The binder covers a largely hydrophobic surface on a DUF6957 domain-containing protein from Pseudomonas, formed by the N-terminal helix, a central helix, the C-terminal segment and neighbouring loops. All structures and binding effects here are computed predictions, and none is a measurement.

Target: MDVKELVGQAWDALYSEGTPMPGCQLAEAEAVIEVQRRFPRKPYCLVRQWALIDLECPAAALTLIERSGRRPTVVFAHCIVSDSAHRGPPGNWIRSTFEVSRDDSAGLFESRNTVYVLLGPGTRRTAPLGVVMSIH

Starting antibody Fv: VH: QVQLVQSGAEVKKPGASVKVSCKASGYIYPGSGINWMRQAPGQGLEWMGWINLNNGYTTYADKFQGRVTFTLDTSISTAYMELSRLRSDDTAVYYCARTEGPLPFLQYWGQGTLVTVSS VL: DVVMTQSPLSLPVTLGQPASISCRSSQSDDDLFPYYSRHWYLQKPGQSPQLLIYLGSNRLSGVPDRFSGSGSGTDFTLKISRVEAEDVGVYYCMQALQGPYTFGQGTKLEIK

Numbering is sequential along each chain; binder residues are labelled heavy or light, and the rest belong to the target. Initially, heavy CDR-H3 runs along V3, L6 and V7 and reaches H136, while light CDR-L1 covers I65, F98 and L129. This design is our first lead.

## Trial 1: heavy 102, light 32

The sequence containing heavy P102F and light L32P is predicted to bind about as tightly as the start, which remains the lead. Heavy P102 meets L14 and W93, whereas phenylalanine reaches W11, L14, Y15 and I135, keeping the backbone hydrogen bond to H136. Proline at light 32 holds F98 but loses I65, so a gain and a loss may cancel.

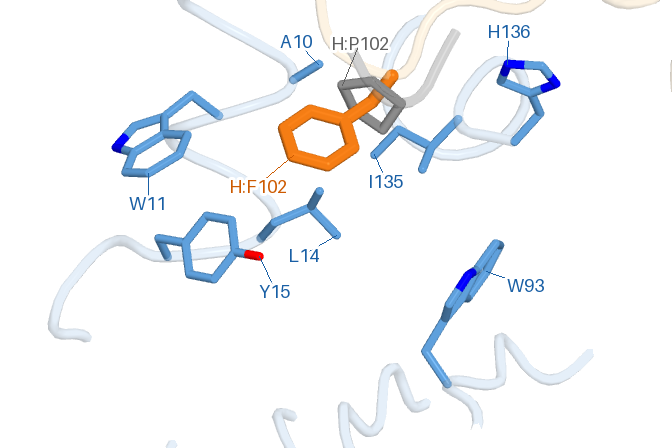
Heavy P102F near W11, L14, Y15 and I135, with the old side chain gray, the new one orange and target residues blue. Each close-up shows one of several predicted models, with close polar atoms joined by dashes; the text goes by what most predictions agree on, which may be fewer bonds.

## Trial 2: heavy 29 and 100

Per the model, heavy Y29F with heavy E100Q probably leaves recognition intact, and neither swap is kept. Heavy 29 rests against V7 with or without its hydroxyl. Glutamine at heavy 100 retains V3 but loses V7. Neither the hydroxyl nor the charge seems essential beside these valines.

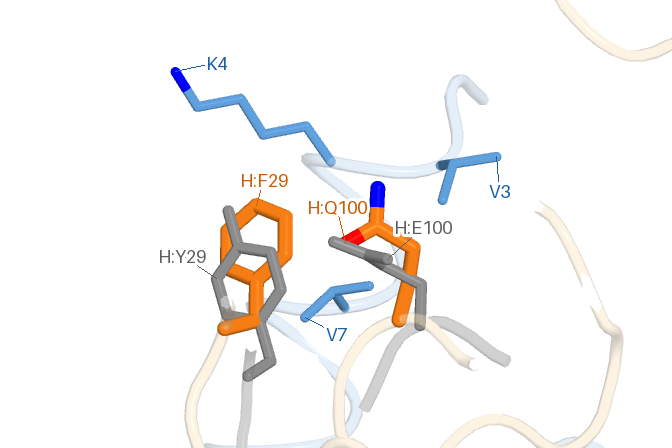
Heavy E100Q and Y29F beside V3, K4 and V7.

## Trial 3: heavy 57 and 103

Heavy Y57V with heavy L103I gives a predicted gain in affinity and becomes the current lead. Heavy Y57 only grazes P90, G91 and N92, and valine just brushes N92. At heavy 103, isoleucine keeps L6 and trades V7 for A10 and S134. Light Y54 also gains a hydrogen bond to the V3 backbone. Either swap could be responsible.

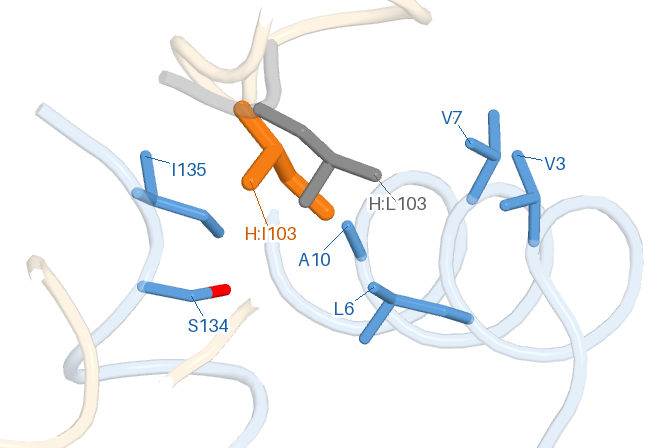
Heavy L103I among L6, V7, A10 and S134.

## Trial 4: heavy 102, light 36

Against the current lead, heavy P102F with light Y36F is predicted to make a poorer binder, so both are dropped. Heavy 102 exchanges A10 and I135 for Y15 and a backbone hydrogen bond with H136, still touching L14. Without its hydroxyl, light 36 keeps G130 and M133 but loses L129, and light Y54 loses its bond to V3. These losses may outweigh what the new ring offers.

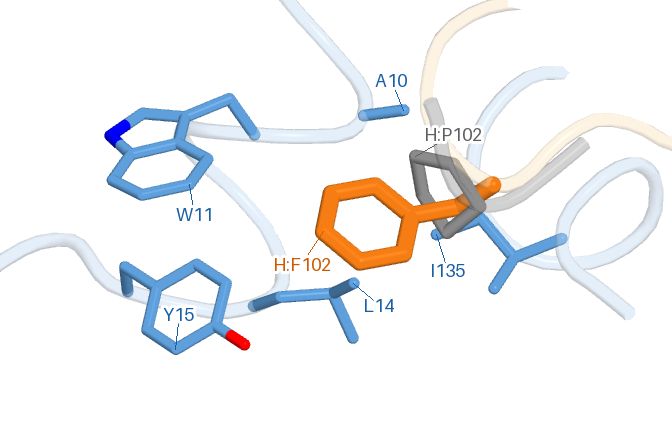
Heavy P102F beside A10, L14, Y15 and I135.

## Trial 5: heavy 103 and 104

In the variant with heavy I103V and heavy P104A, the modelled interaction is preserved, and the lead stands. Valine retains L6 and S134 but falls short of A10. Alanine keeps the H136 contact and, having the amide hydrogen that proline lacks, can form a backbone hydrogen bond with S134. That new bond may offset the thinner packing.

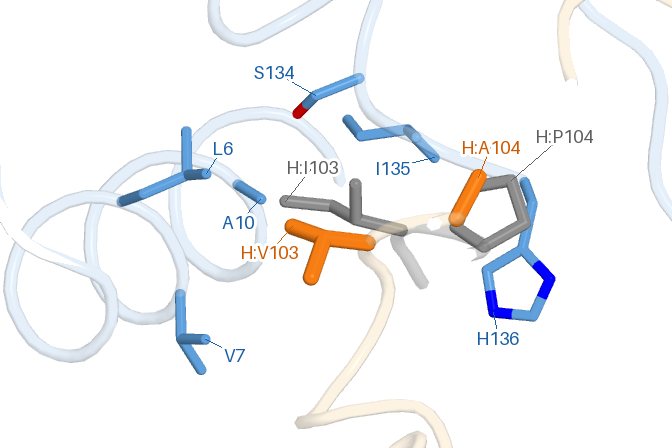
Heavy I103V and P104A near L6, A10, S134 and H136.

## Trial 6: light 31 and 36

The variant with light D31W and light Y36H shows greatly reduced predicted binding and is discarded. In the lead, light D31 forms a salt bridge with R95, and light Y36 lies against L129, G130 and M133. The variant cannot be placed reliably, so I can only infer that removing the charge, adding bulk or putting a polar ring on that patch is costly.

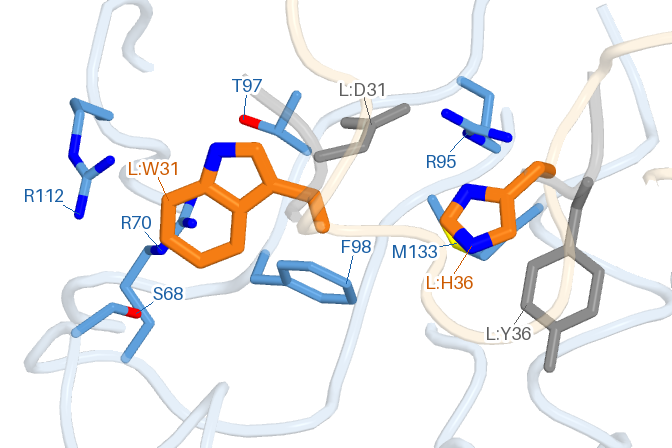
Light D31W and Y36H laid onto the lead's pose, near R95, F98 and M133.

## Trial 7: light 31 and 101

The sequence containing light D31L and light Y101R is predicted to bind more loosely and is set aside. Leucine replaces the R95 salt bridge with a contact to T97, while light 101 only skims H136 as either residue. Both variants lacking light D31 fall behind, which suggests its charge helps, although neither isolates it.

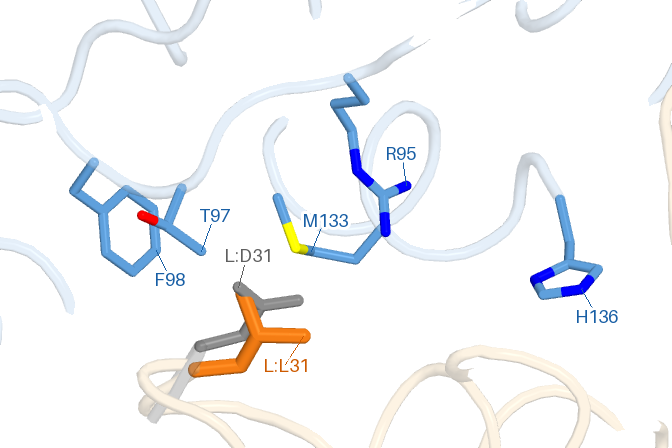
Light D31L beside R95, T97 and F98.

## Trial 8: heavy 102, light 100

Per the model, heavy P102F with light P100R probably enhances recognition, and this becomes the current lead. Where heavy P102 touches A10, L14 and I135, phenylalanine settles among L14, Y15, F76, W93 and I135, a pocket well suited to an aromatic ring. Light 100 goes from no stable contact to a glancing one with R87. Heavy CDR-H2 also engages: heavy W50 and N52 meet N92, and heavy N55 hydrogen-bonds to the G91 backbone. Pocket filling is the tempting explanation, but this phenylalanine brought no net gain with its earlier partners.

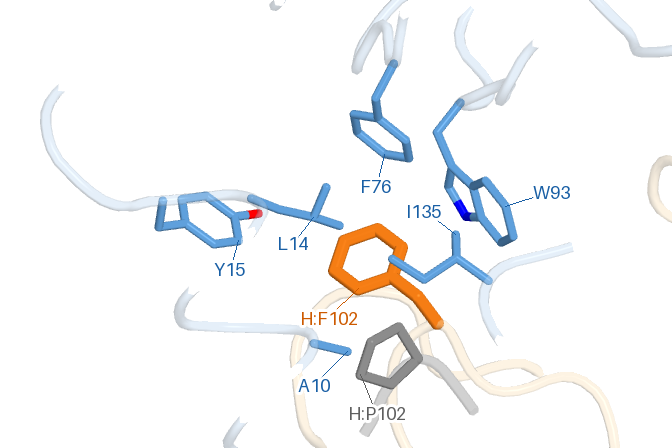
Heavy P102F among L14, Y15, F76, W93 and I135.

## Trial 9: heavy 102 and 103

Heavy F102P with heavy I103L gives a computed loss in affinity, leaving the lead unchanged. Proline reaches only A10 and L14, giving up Y15, F76, W93 and I135. Leucine keeps L6 and V7 but loses S134. The vacated pocket looks the likelier cause.

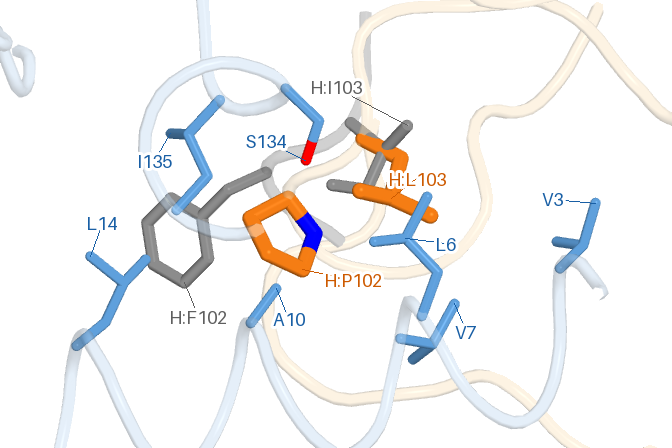
Heavy F102P and I103L near L6, V7, A10 and L14.

## Trial 10: heavy 57, light 30

Against the current lead, heavy V57Y with light D30P is predicted to make a poorer binder and is not kept. Heavy V57 now fits against P89, G91 and N92; tyrosine loses P89, and heavy W50 and N55 disengage from that loop. Proline at light 30 removes a salt bridge with R112. Crowding and lost charge pairing could each contribute.

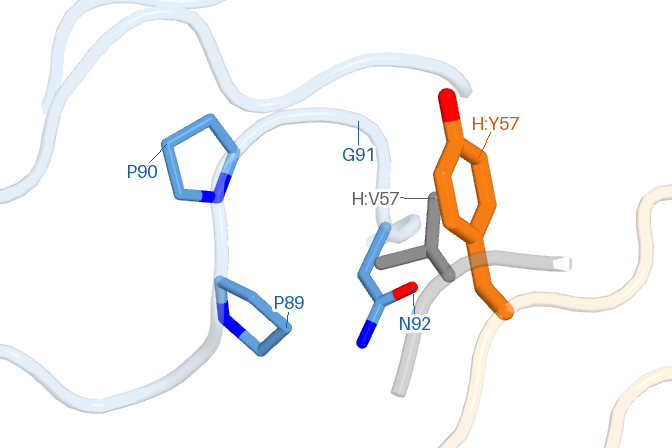
Heavy V57Y beside P89, P90, G91 and N92.

## Trial 11: heavy 103 and 105

In the variant with heavy I103D and heavy F105W, the modelled interaction is greatly weakened, so the lead stays. Heavy I103 normally contacts L6, V7 and S134, and heavy F105 covers V3 and L6. No trustworthy pose emerges for the variant. Burying a carboxylate here is probably expensive, and tryptophan may be too large.

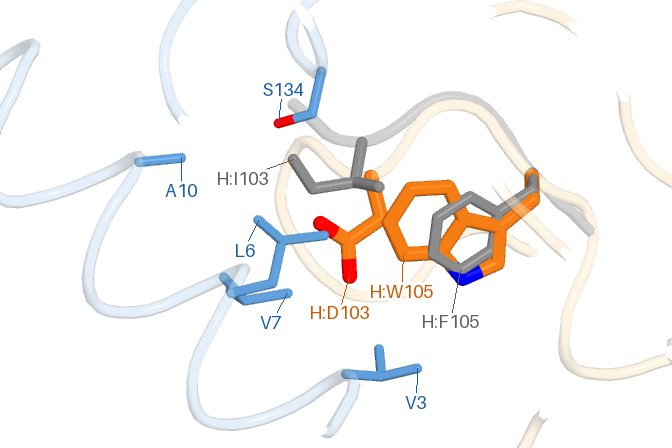
Heavy I103D and F105W laid onto the lead's pose, near V3, L6, V7 and S134.

## Trial 12: heavy 50, light 33

The variant with heavy W50H and light F33V shows sharply reduced predicted binding and is dropped. Light F33 spans A61, I65, F98 and L129, whereas valine reaches only M133. Histidine at heavy 50 loses N92, and the neighbouring hydrogen bonds to G91 and N92 disappear. Separate patches suffer together, so I cannot apportion the damage.

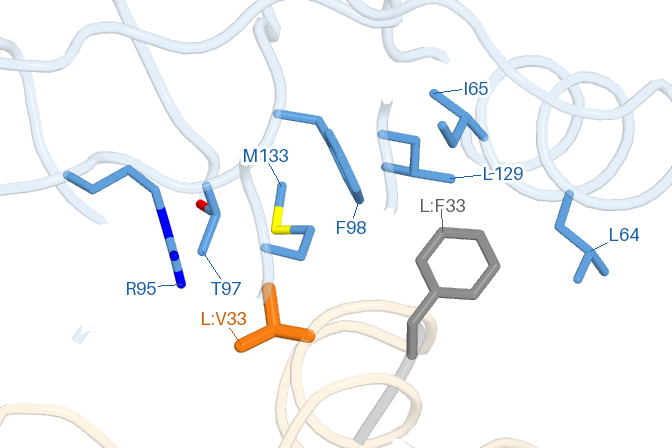
Light F33V near I65, F98, L129 and M133.

## Trial 13: heavy 31, light 98

The sequence containing heavy G31W and light Q98D is predicted to bind far more loosely and is rejected. Glycine hardly reaches W93, while tryptophan leans on it and hydrogen-bonds to Y15. Light 98 loses a faint contact with R87. Meanwhile heavy W50, N52 and N55 let go of the G91–N92 loop, so the added bulk may displace more useful contacts than it makes.

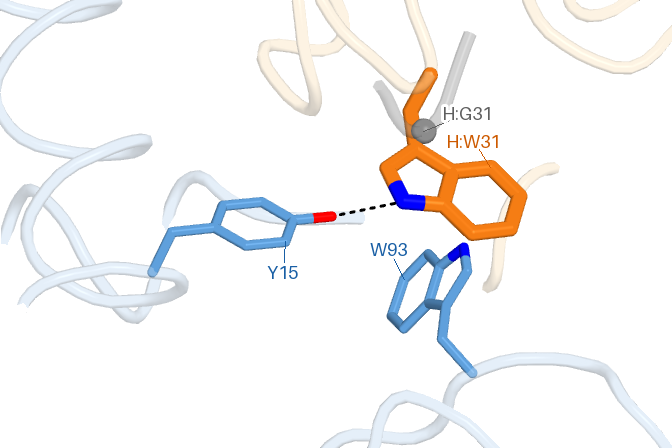
Heavy G31W beside Y15 and W93.

## Trial 14: heavy 103, light 35

Per the model, heavy I103L with light Y35E probably enhances recognition, and both swaps pass into the current lead. Leucine meets L6, V7 and S134 just as isoleucine does, and light 35 has no persistent target contact before or after. Heavy P30 gains Y15, and light L32 shifts from S68 to L64. These small changes do not really explain the result.

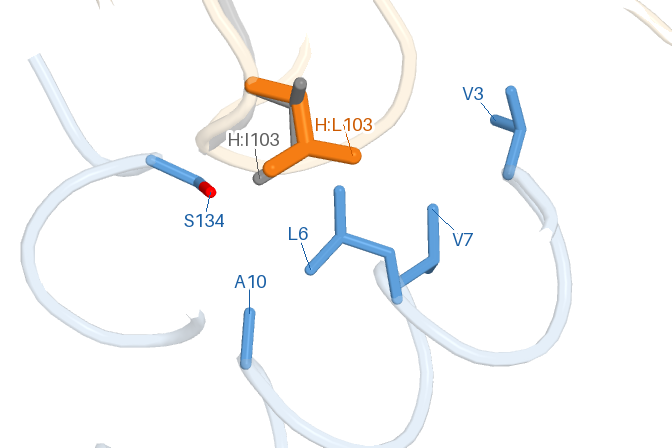
Heavy I103L among L6, V7 and S134.

## Trial 15: heavy 104, light 55

Heavy P104E with light L55Y gives a predicted loss in affinity, and neither is kept. Heavy 104 still touches H136 and light 55 still touches S134, although heavy Y29 loses V7 and heavy V57 loses G91. The local contacts offer no clear cause. Since alanine was tolerated at heavy 104, added charge or bulk seems likelier than a need for proline.

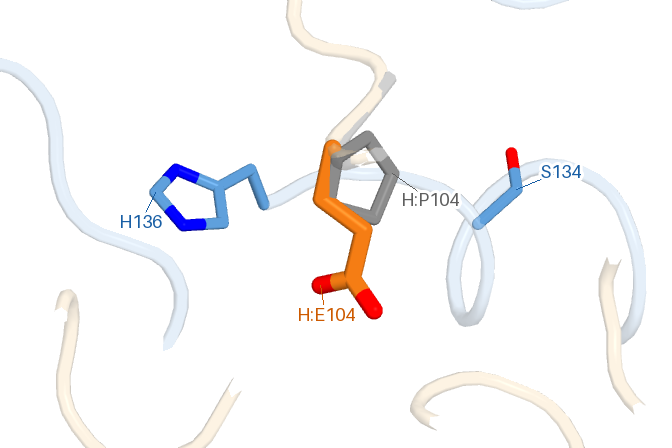
Heavy P104E beside S134 and H136.

## What this target wants

The best design overall comes from trial 14 and is predicted to bind far better than the start, with a confidently modelled interface. It carries heavy Y57V and P102F and light Y35E and P100R, with heavy 103 back at leucine.

Final design: VH: QVQLVQSGAEVKKPGASVKVSCKASGYIYPGSGINWMRQAPGQGLEWMGWINLNNGVTTYADKFQGRVTFTLDTSISTAYMELSRLRSDDTAVYYCARTEGFLPFLQYWGQGTLVTVSS VL: DVVMTQSPLSLPVTLGQPASISCRSSQSDDDLFPEYSRHWYLQKPGQSPQLLIYLGSNRLSGVPDRFSGSGSGTDFTLKISRVEAEDVGVYYCMQALQGRYTFGQGTKLEIK

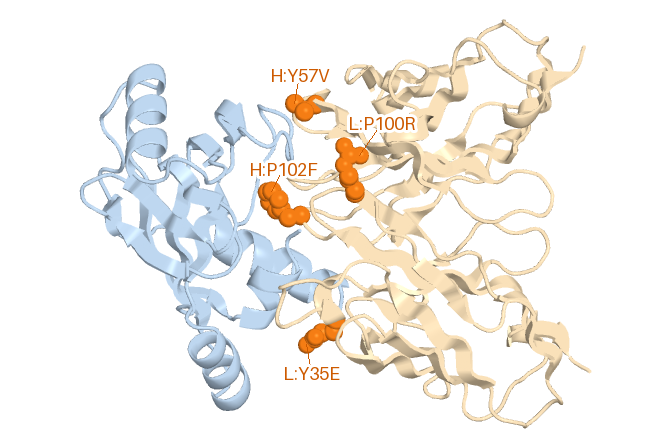
The final complex, with the target pale blue, the binder pale orange and side chains that differ from the start as orange spheres.

Because the swaps came in pairs, preferences at single positions are inferences. The predictions favor a hydrophobic heavy CDR-H3, with phenylalanine at heavy 102 among L14, Y15, F76, W93 and I135, an aliphatic residue at heavy 103 against L6 and V7, and heavy F105 over V3. They favor a compact valine at heavy 57, alongside heavy W50, N52 and N55, for the G91–N92 loop. On the other chain, they favor light L32 and F33 over I65 and F98, light Y36 against G130 and M133, and aspartates at light 30 and 31 near the target's arginines. Light E35 and R100 accompany gains without a clear structural role.

Conservative swaps appear tolerated at heavy 29 and 100. The predictions argue against acidic residues at heavy 103 or 104, bulky rings at heavy 31 or 57, shrinking light F33, and replacing light Y36 or those aspartates.